User: Here is the target, a SnoaL-like protein from Silicimonas algicola: MYETISSFLDDLSADMSYGDYAGVSERFFFPTIIFVVGRIIAVDTQEQLASIALAYGEELARAGMHGRRLKLNAVSLDREGRHVAHVTASYFDAAGDSLDESRFRYFLREVEGPLKIEMIEMIDLPSLLKDFGAPLLAIAR

And here is the starting design, a 69-residue minibinder: SERERIIREYKEGIKVAKQTLKKYQRKAKEAEEEGGEDGKRKKKEYEAAAEQMKRLIKLIKQLLEEAKQ

Backbone model:
């Protein structure tokens, strides 16, 4: 299971890096909830999530990000047997130098098929994304 | 404090999730009243969405309890 989740996160990271936001959104159950520090976003559809992912990617690019890598730190089980992936996202500039990090929890479930994200919690907001929430609120309404 | 912020966020998350659950329950009822094959299909989809929201509410309640400890 650890390697399956690690591969899932690699694929998700690749989709984000290539700007394949439709591919990102296919990895979620709907509806889903995203906790972004100070805000809670309920997302009804793949299209809505793809728009959120696009806004996120554009804000990172504006801040100088040219690469993002996900590192799986640990996998635990919650009370319902859901897999909880503890993840560090690292952000890199065009020269490959580290810009910032943020921590996430991905709540994953496998239902009649591939592993999908049921909920995301962003534990801390990277300094790159100080004003990120305003565009997301406009999309998530 | 950060702990108090996290507790507030989980409480707000439960509120948002409950509002979303009520939305899907209303849509399921409207689809049932519409009837036909389209109504039946929509009702099934909205009921599945409502069940997902119930799972998320339960999850956030567990996170809230953990944050209070």
């Amino acid at each position: 299971m650890y390697e399956t989740i690690s591969s899932f996160l690699d694929d998700l990271s690749a989709d984000m890096s290539y700007g394949d936001y439709a591919g990102v959104s296919e990895r979620f159950f709907f509806p889903t909830i995203i906790f972004v520090v100070g805000r809670i976003i309920a997302v009804d559809t793949q299209e809505q999530l793809a728009s959120i992912a696009l806004a996120y990617g554009e804000e990172l690019a504006r801040a100088g990000m040219h690469g993002r890598r996900l590192k799986l730190n640990a996998v635990s089980l919650d009370r319902e047997g859901r897999h909880v992936a503890h993840v560090t996202a690292s952000y890199f500039d065009a020269a490959g130098d580290s810009l910032d990090e943020s921590r996430f929890r991905y709540f994953l479930r496998e239902v009649e098929g591939p592993l999908k994200i049921e909920m995301i919690e962003m534990i801390d907001l990277p300094s790159l994304l100080k004003d990120f929430g305003a565009p997301l609120l406009a999309i998530a309404r | 404090s950060e702990r108090e912020r996290i507790i507030r966020e989980y409480k707000e998350g439960i509120k948002v999730a409950k509002q979303t659950l009520k939305k899907y329950q209303r849509k399921a009822k409207e689809a049932e009243e519409e009837g036909g094959e389209d109504g039946k299909r929509k009702k099934k989809e909205y009921e599945a969405a409502a069940e997902q929201m119930k799972r998320l509410i339960k999850l956030i309640k567990q996170l809230l309890e953990e944050a209070k400890q």

Where do they meet?

Advisor: Two binder helices lie against the target's strands and neighbouring loops. The site has a nonpolar stretch, including target P31, I33, F35, I40, F107 and M119, bordered by charged residues such as D44, R79, E80, R82 and E118. All structures and effects described here are computational predictions, judged at the interface rather than measured. Each step is compared with the incumbent, the best design so far.

User: The first step is G13I. Binder G13, in helix 1, only grazes target F35 and I40. What happens?

Advisor: Predicted affinity falls sharply. I13 does press against F35 and I40, but binder L56 loses target T32, and binder I60 loses F35. Glycine probably lets the helix lie close to the target, whereas a branched side chain wedges them apart.

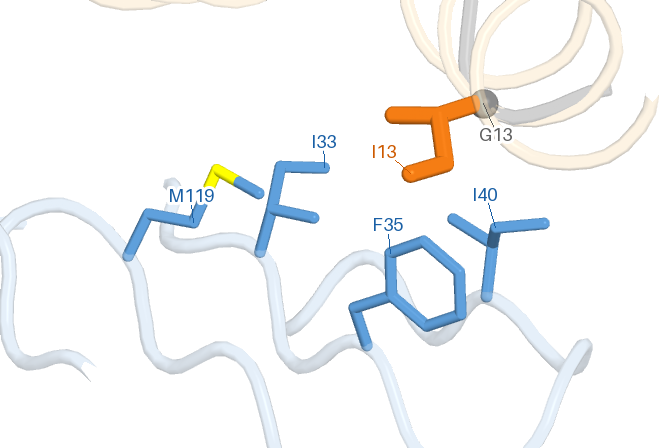
G13I beside target I33, F35, I40 and M119, with the old residue gray, the new one orange and the target's residues blue. Only one of the repeated predictions is pictured each time, with dashes for its possible hydrogen bonds; the text follows the consensus of the predictions, so the two can differ.

User: What about I6V? Binder I6, in helix 1, has no consistent contact with the target.

Advisor: The predicted effect is neutral. V6 makes no lasting contact either, so trimming it presumably costs little. A hydrogen bond appears between the backbone of binder R55 and target R82, without evident benefit. I6 stays.

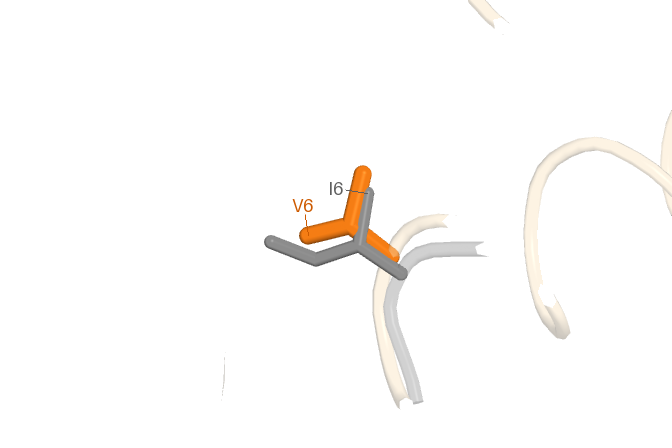
I6V, with no target residue near enough to be drawn.

User: Binder L56, in helix 2, rests against target T32, I33 and E118. How does L56M fare?

Advisor: It is predicted to weaken binding. M56 still reaches I33 and E118, but not T32. Branched leucine may fill this spot more snugly than slender, flexible methionine, so L56 is retained.

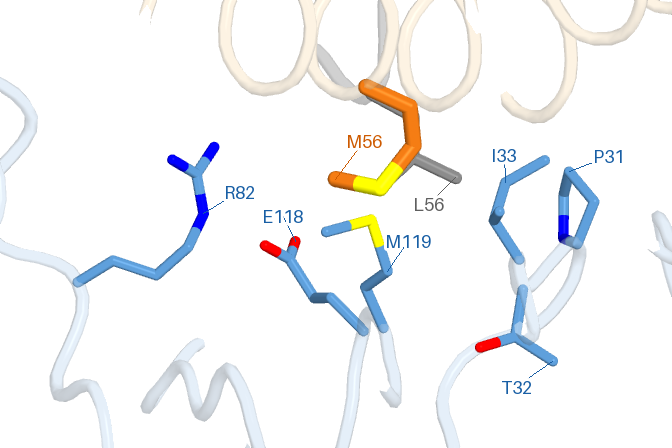
L56M among target P31, T32, I33, R82, E118 and M119.

User: And T20V? Binder T20, in helix 1, just brushes target A42 and D44.

Advisor: The modelled interface improves, and this design becomes the incumbent. V20 touches the same residues just as lightly. Elsewhere, binder Y24 settles against target D44, while binder L56 loses target I33 and binder K58 no longer nestles against target E80. These contacts don't clearly explain the gain, though swapping a hydroxyl for a methyl may suit a partly sheltered position.

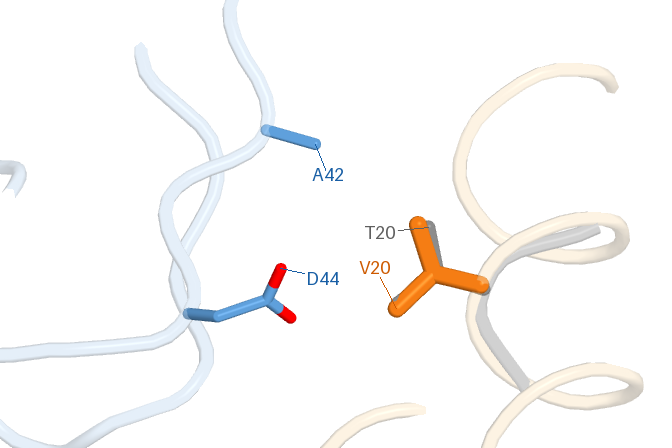
T20V next to target A42 and D44.

User: Binder E12, in helix 1, leans on target I40. What does E12P do?

Advisor: The predicted effect is strongly negative. P12 loses hold of I40. Binder V20 gains target A42 and binder L56 regains I33, but Y24 fits less closely against target D44, and the salt bridge from binder R55 to target E118 breaks. Proline cannot donate a backbone hydrogen bond, so it likely distorts the helix and shifts the binder's seating.

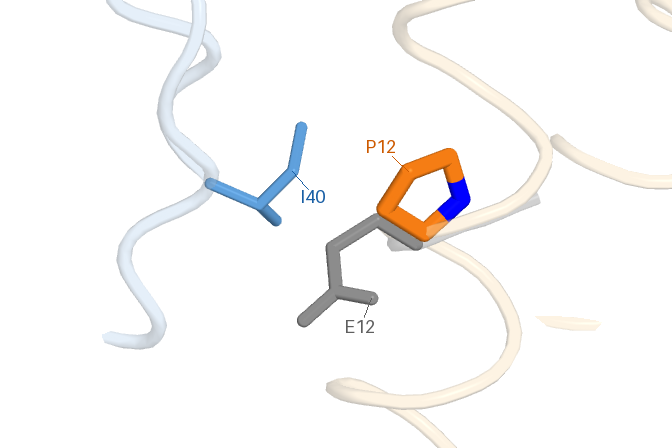
E12P beside target I40.

User: Next is L63D. Binder L63, in helix 2, sits against target F107.

Advisor: The modelled interface deteriorates badly. D63 forms salt bridges with target R79 and R82, but lies near the like-charged D78 and gives up F107. Binder L59 loses F107 too, and binder Y24 and L56 lose packing against target D44 and T32, respectively. The new ion pairs apparently cannot repay the loss of nonpolar cover on the aromatic ring.

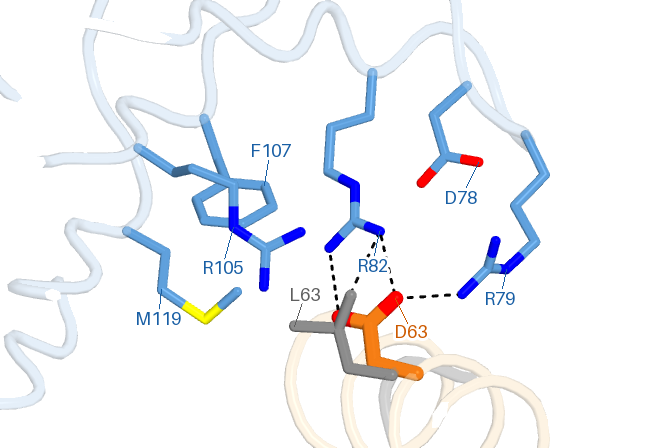
L63D among target D78, R79, R82, R105, F107 and M119.

User: Binder E9, in helix 1, hydrogen-bonds to the backbone of target G38. How about E9I?

Advisor: Predicted affinity holds about level, so the incumbent stands. I9 trades the hydrogen bond for nonpolar contact with target F35 and G38, and binder K58 again nestles against target E80. The gains and the loss seem to cancel.

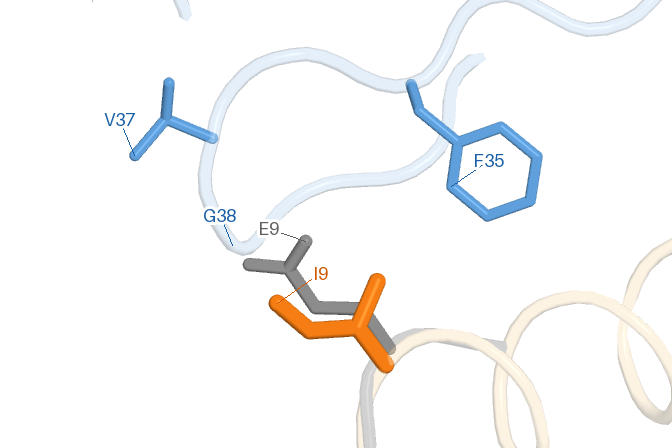
E9I near target F35, V37 and G38.

User: What of Q52H? Binder Q52, in helix 2, touches target P31 and hydrogen-bonds to R109.

Advisor: The modelled interface is neither better nor worse. H52 lies against target F29, P31 and E118, and hydrogen-bonds to the P31 backbone instead of R109. Binder V20 also reaches P31, while L56 loses target T32. This looks like an even exchange of polar partners, and Q52 remains.

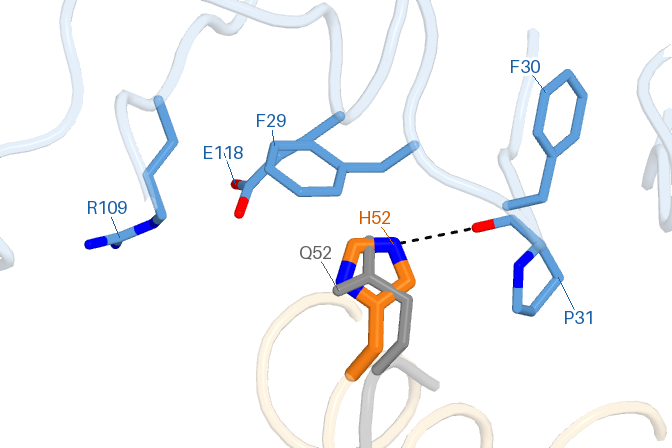
Q52H with target F29, F30, P31, R109 and E118.

User: Now E9D, at the binder glutamate that bonds to target G38's backbone. What follows?

Advisor: This change is predicted to strengthen binding, and it joins T20V in the incumbent. D9 keeps the G38 hydrogen bond and adds contact with target F35, while binder K58 regains its close fit with target E80. Isoleucine also brought those two gains but sacrificed the bond, so aspartate's advantage may lie in having them all together.

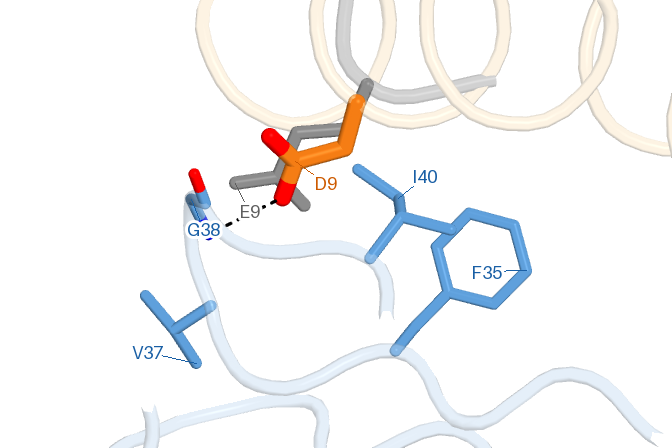
E9D near target F35, V37, G38 and I40.

User: Binder E66, near the end of helix 2, only skims target R79. What comes of E66R?

Advisor: There is little predicted effect, and the change is not kept. R66 finds no regular partner. Binder R55's backbone bond to target R82 and K58's packing against E80 both lapse. Position 66 is probably too peripheral for its charge to matter much.

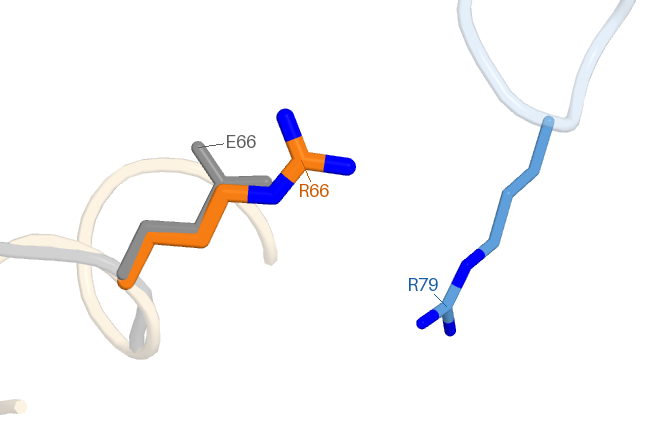
E66R near target R79.

User: What about Q52Y? In the incumbent, binder Q52 contacts target P31 and E118 and hydrogen-bonds to R109.

Advisor: Predicted affinity falls, so Q52 stays. Y52 spreads over target F29, F30, P31 and E118, but makes no hydrogen bond to the target. Binder V20 gains P31, yet A49 loses it, L56 loses target T32, and R55 loses its salt bridge to E118. Since histidine was tolerated, the likely trouble is a larger ring that displaces neighbours without replacing the polar link.

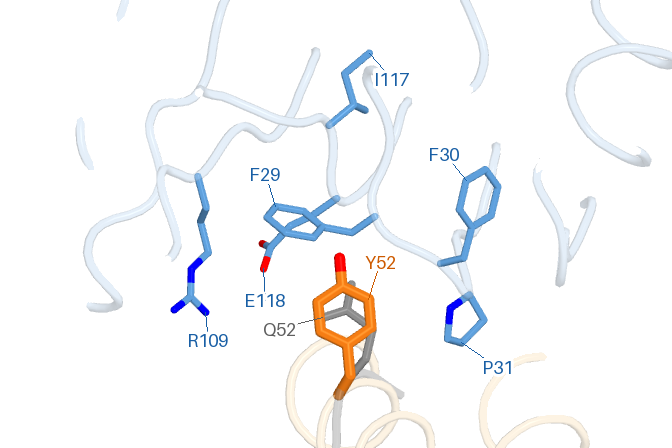
Q52Y with target F29, F30, P31, R109, I117 and E118.

User: Binder E65, in helix 2, forms a salt bridge with target R79. And E65R?

Advisor: Predicted binding is essentially unchanged, and E65 is retained. R65 has no persistent contact with the target. An exposed salt bridge competes with water, which may be why losing this one costs so little.

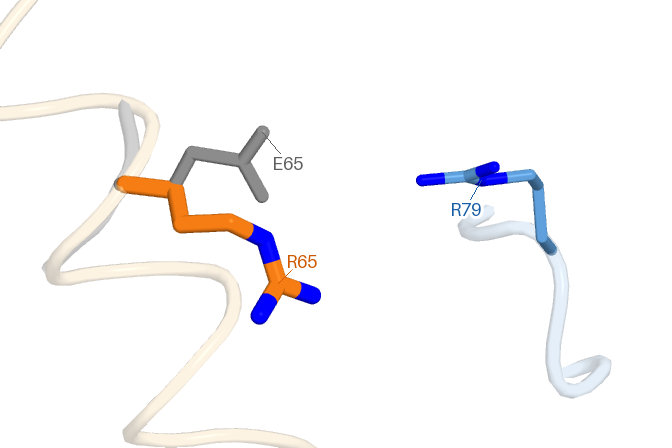
E65R near target R79.

User: How does Q62W do? Binder Q62, in helix 2, lies alongside target R79.

Advisor: The modelled interface stays much as it was. W62 touches both R79 and E80, but these flexible, charged loop residues probably offer a large ring little shelter. The incumbent keeps Q62.

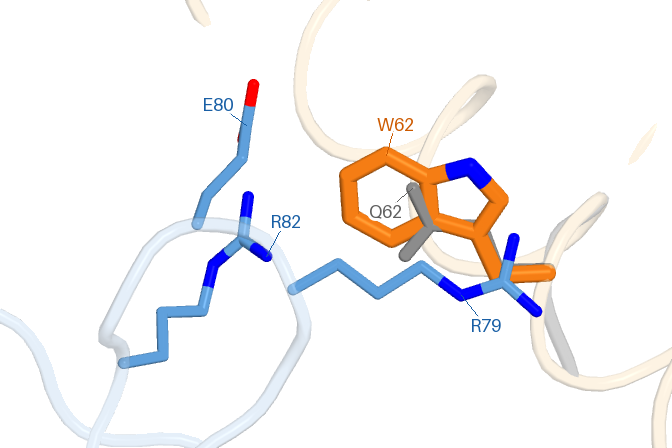
Q62W beside target R79, E80 and R82.

User: Binder V16, in helix 1, meets target I40. What happens with V16I?

Advisor: Predicted affinity hardly moves, so V16 stays. I16 meets the same I40 and gains no new partner, suggesting that there is room for the extra carbon but no reward for it.

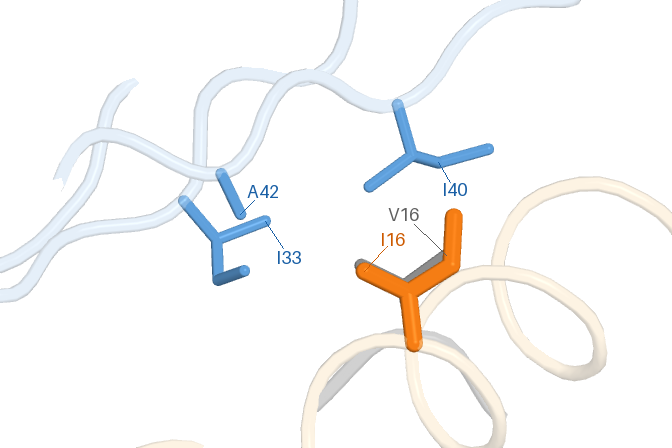
V16I near target I33, I40 and A42.

User: Then M53F. Binder M53, in helix 2, is seated against target P31 and I33.

Advisor: It is predicted to weaken binding greatly. F53 touches the same residues. Binder R55's backbone bond to target R82 disappears, and a salt bridge forms between binder E2 and target R103. The contacts don't account for so large a drop, but a rigid ring may fit poorly where methionine can bend.

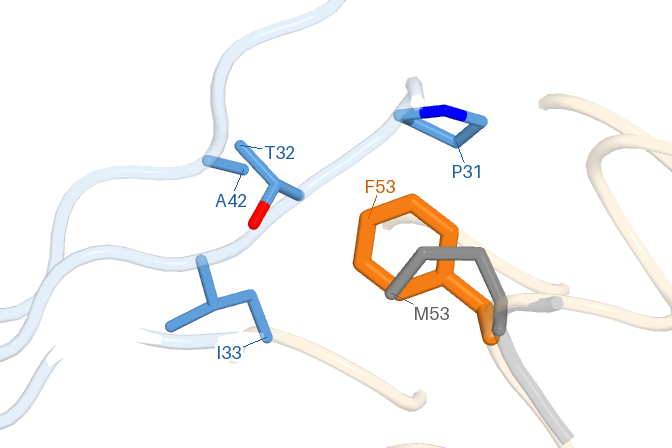
M53F among target P31, T32, I33 and A42.

User: Binder K58, in helix 2, rests against target E80 and forms a salt bridge with it. What about K58H?

Advisor: The predicted effect is negligible, and K58 stays. H58 keeps touching E80 and replaces the salt bridge with a hydrogen bond, while binder R55's backbone bond to target R82 is lost. Either kind of polar partner seems to suit E80.

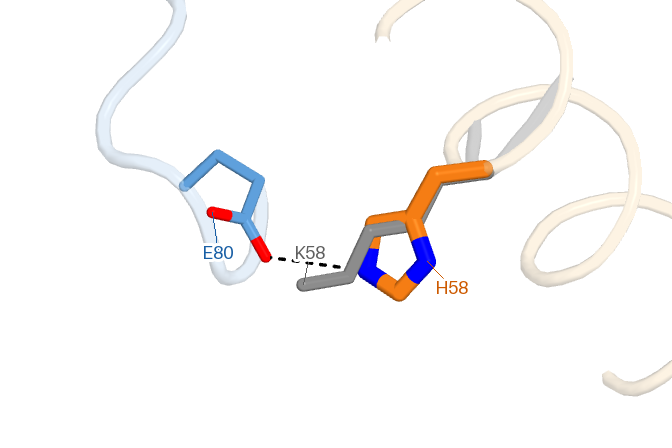
K58H beside target E80.

User: Which design is best overall?

Advisor: The one carrying T20V and E9D, which has a confidently modelled interface and is predicted to bind more strongly than the start: SERERIIRDYKEGIKVAKQVLKKYQRKAKEAEEEGGEDGKRKKKEYEAAAEQMKRLIKLIKQLLEEAKQ

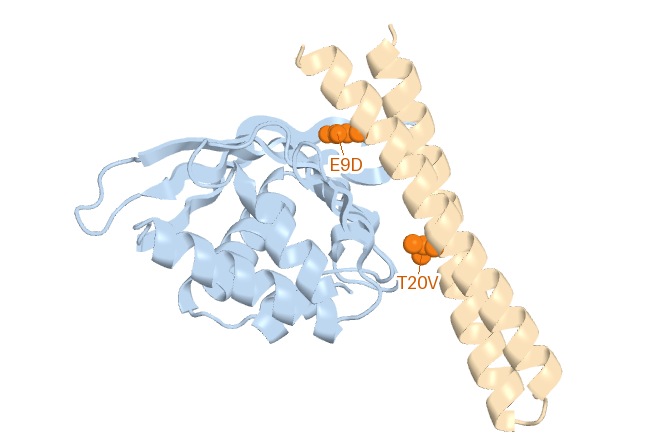
The final complex, with the target pale blue, the binder pale orange and the side chains that differ from the start as orange spheres.

User: So what does this target want from a binder?

Advisor: The predictions favor a close-fitting nonpolar core. In helix 2, that means flexible M53 against target P31 and I33, branched L56 by T32 and M119, and L63 on F107. Binder L59 and I60 complete the cover of target F107, M119 and F35, though neither was varied.

In helix 1, they favor tiny glycine at 13, valine over threonine at 20, and valine or isoleucine at 16, facing target I40. At 9 they favor aspartate, which both bonds to target G38 and touches F35.

Around the core, binder Y10 hydrogen-bonds to target R105 and E121, K23 and Y24 engage D44, and R55 pairs with E118, all untested directly. Position 52 suits a hydrogen-bonding glutamine or histidine, while 6, 58, 62, 65 and 66 are indifferent to the changes tried.

The predictions argue against bulk at 13, large aromatic rings at 52 or 53, methionine at 56, proline within helix 1, and an acid in place of L63, even one that gains salt bridges.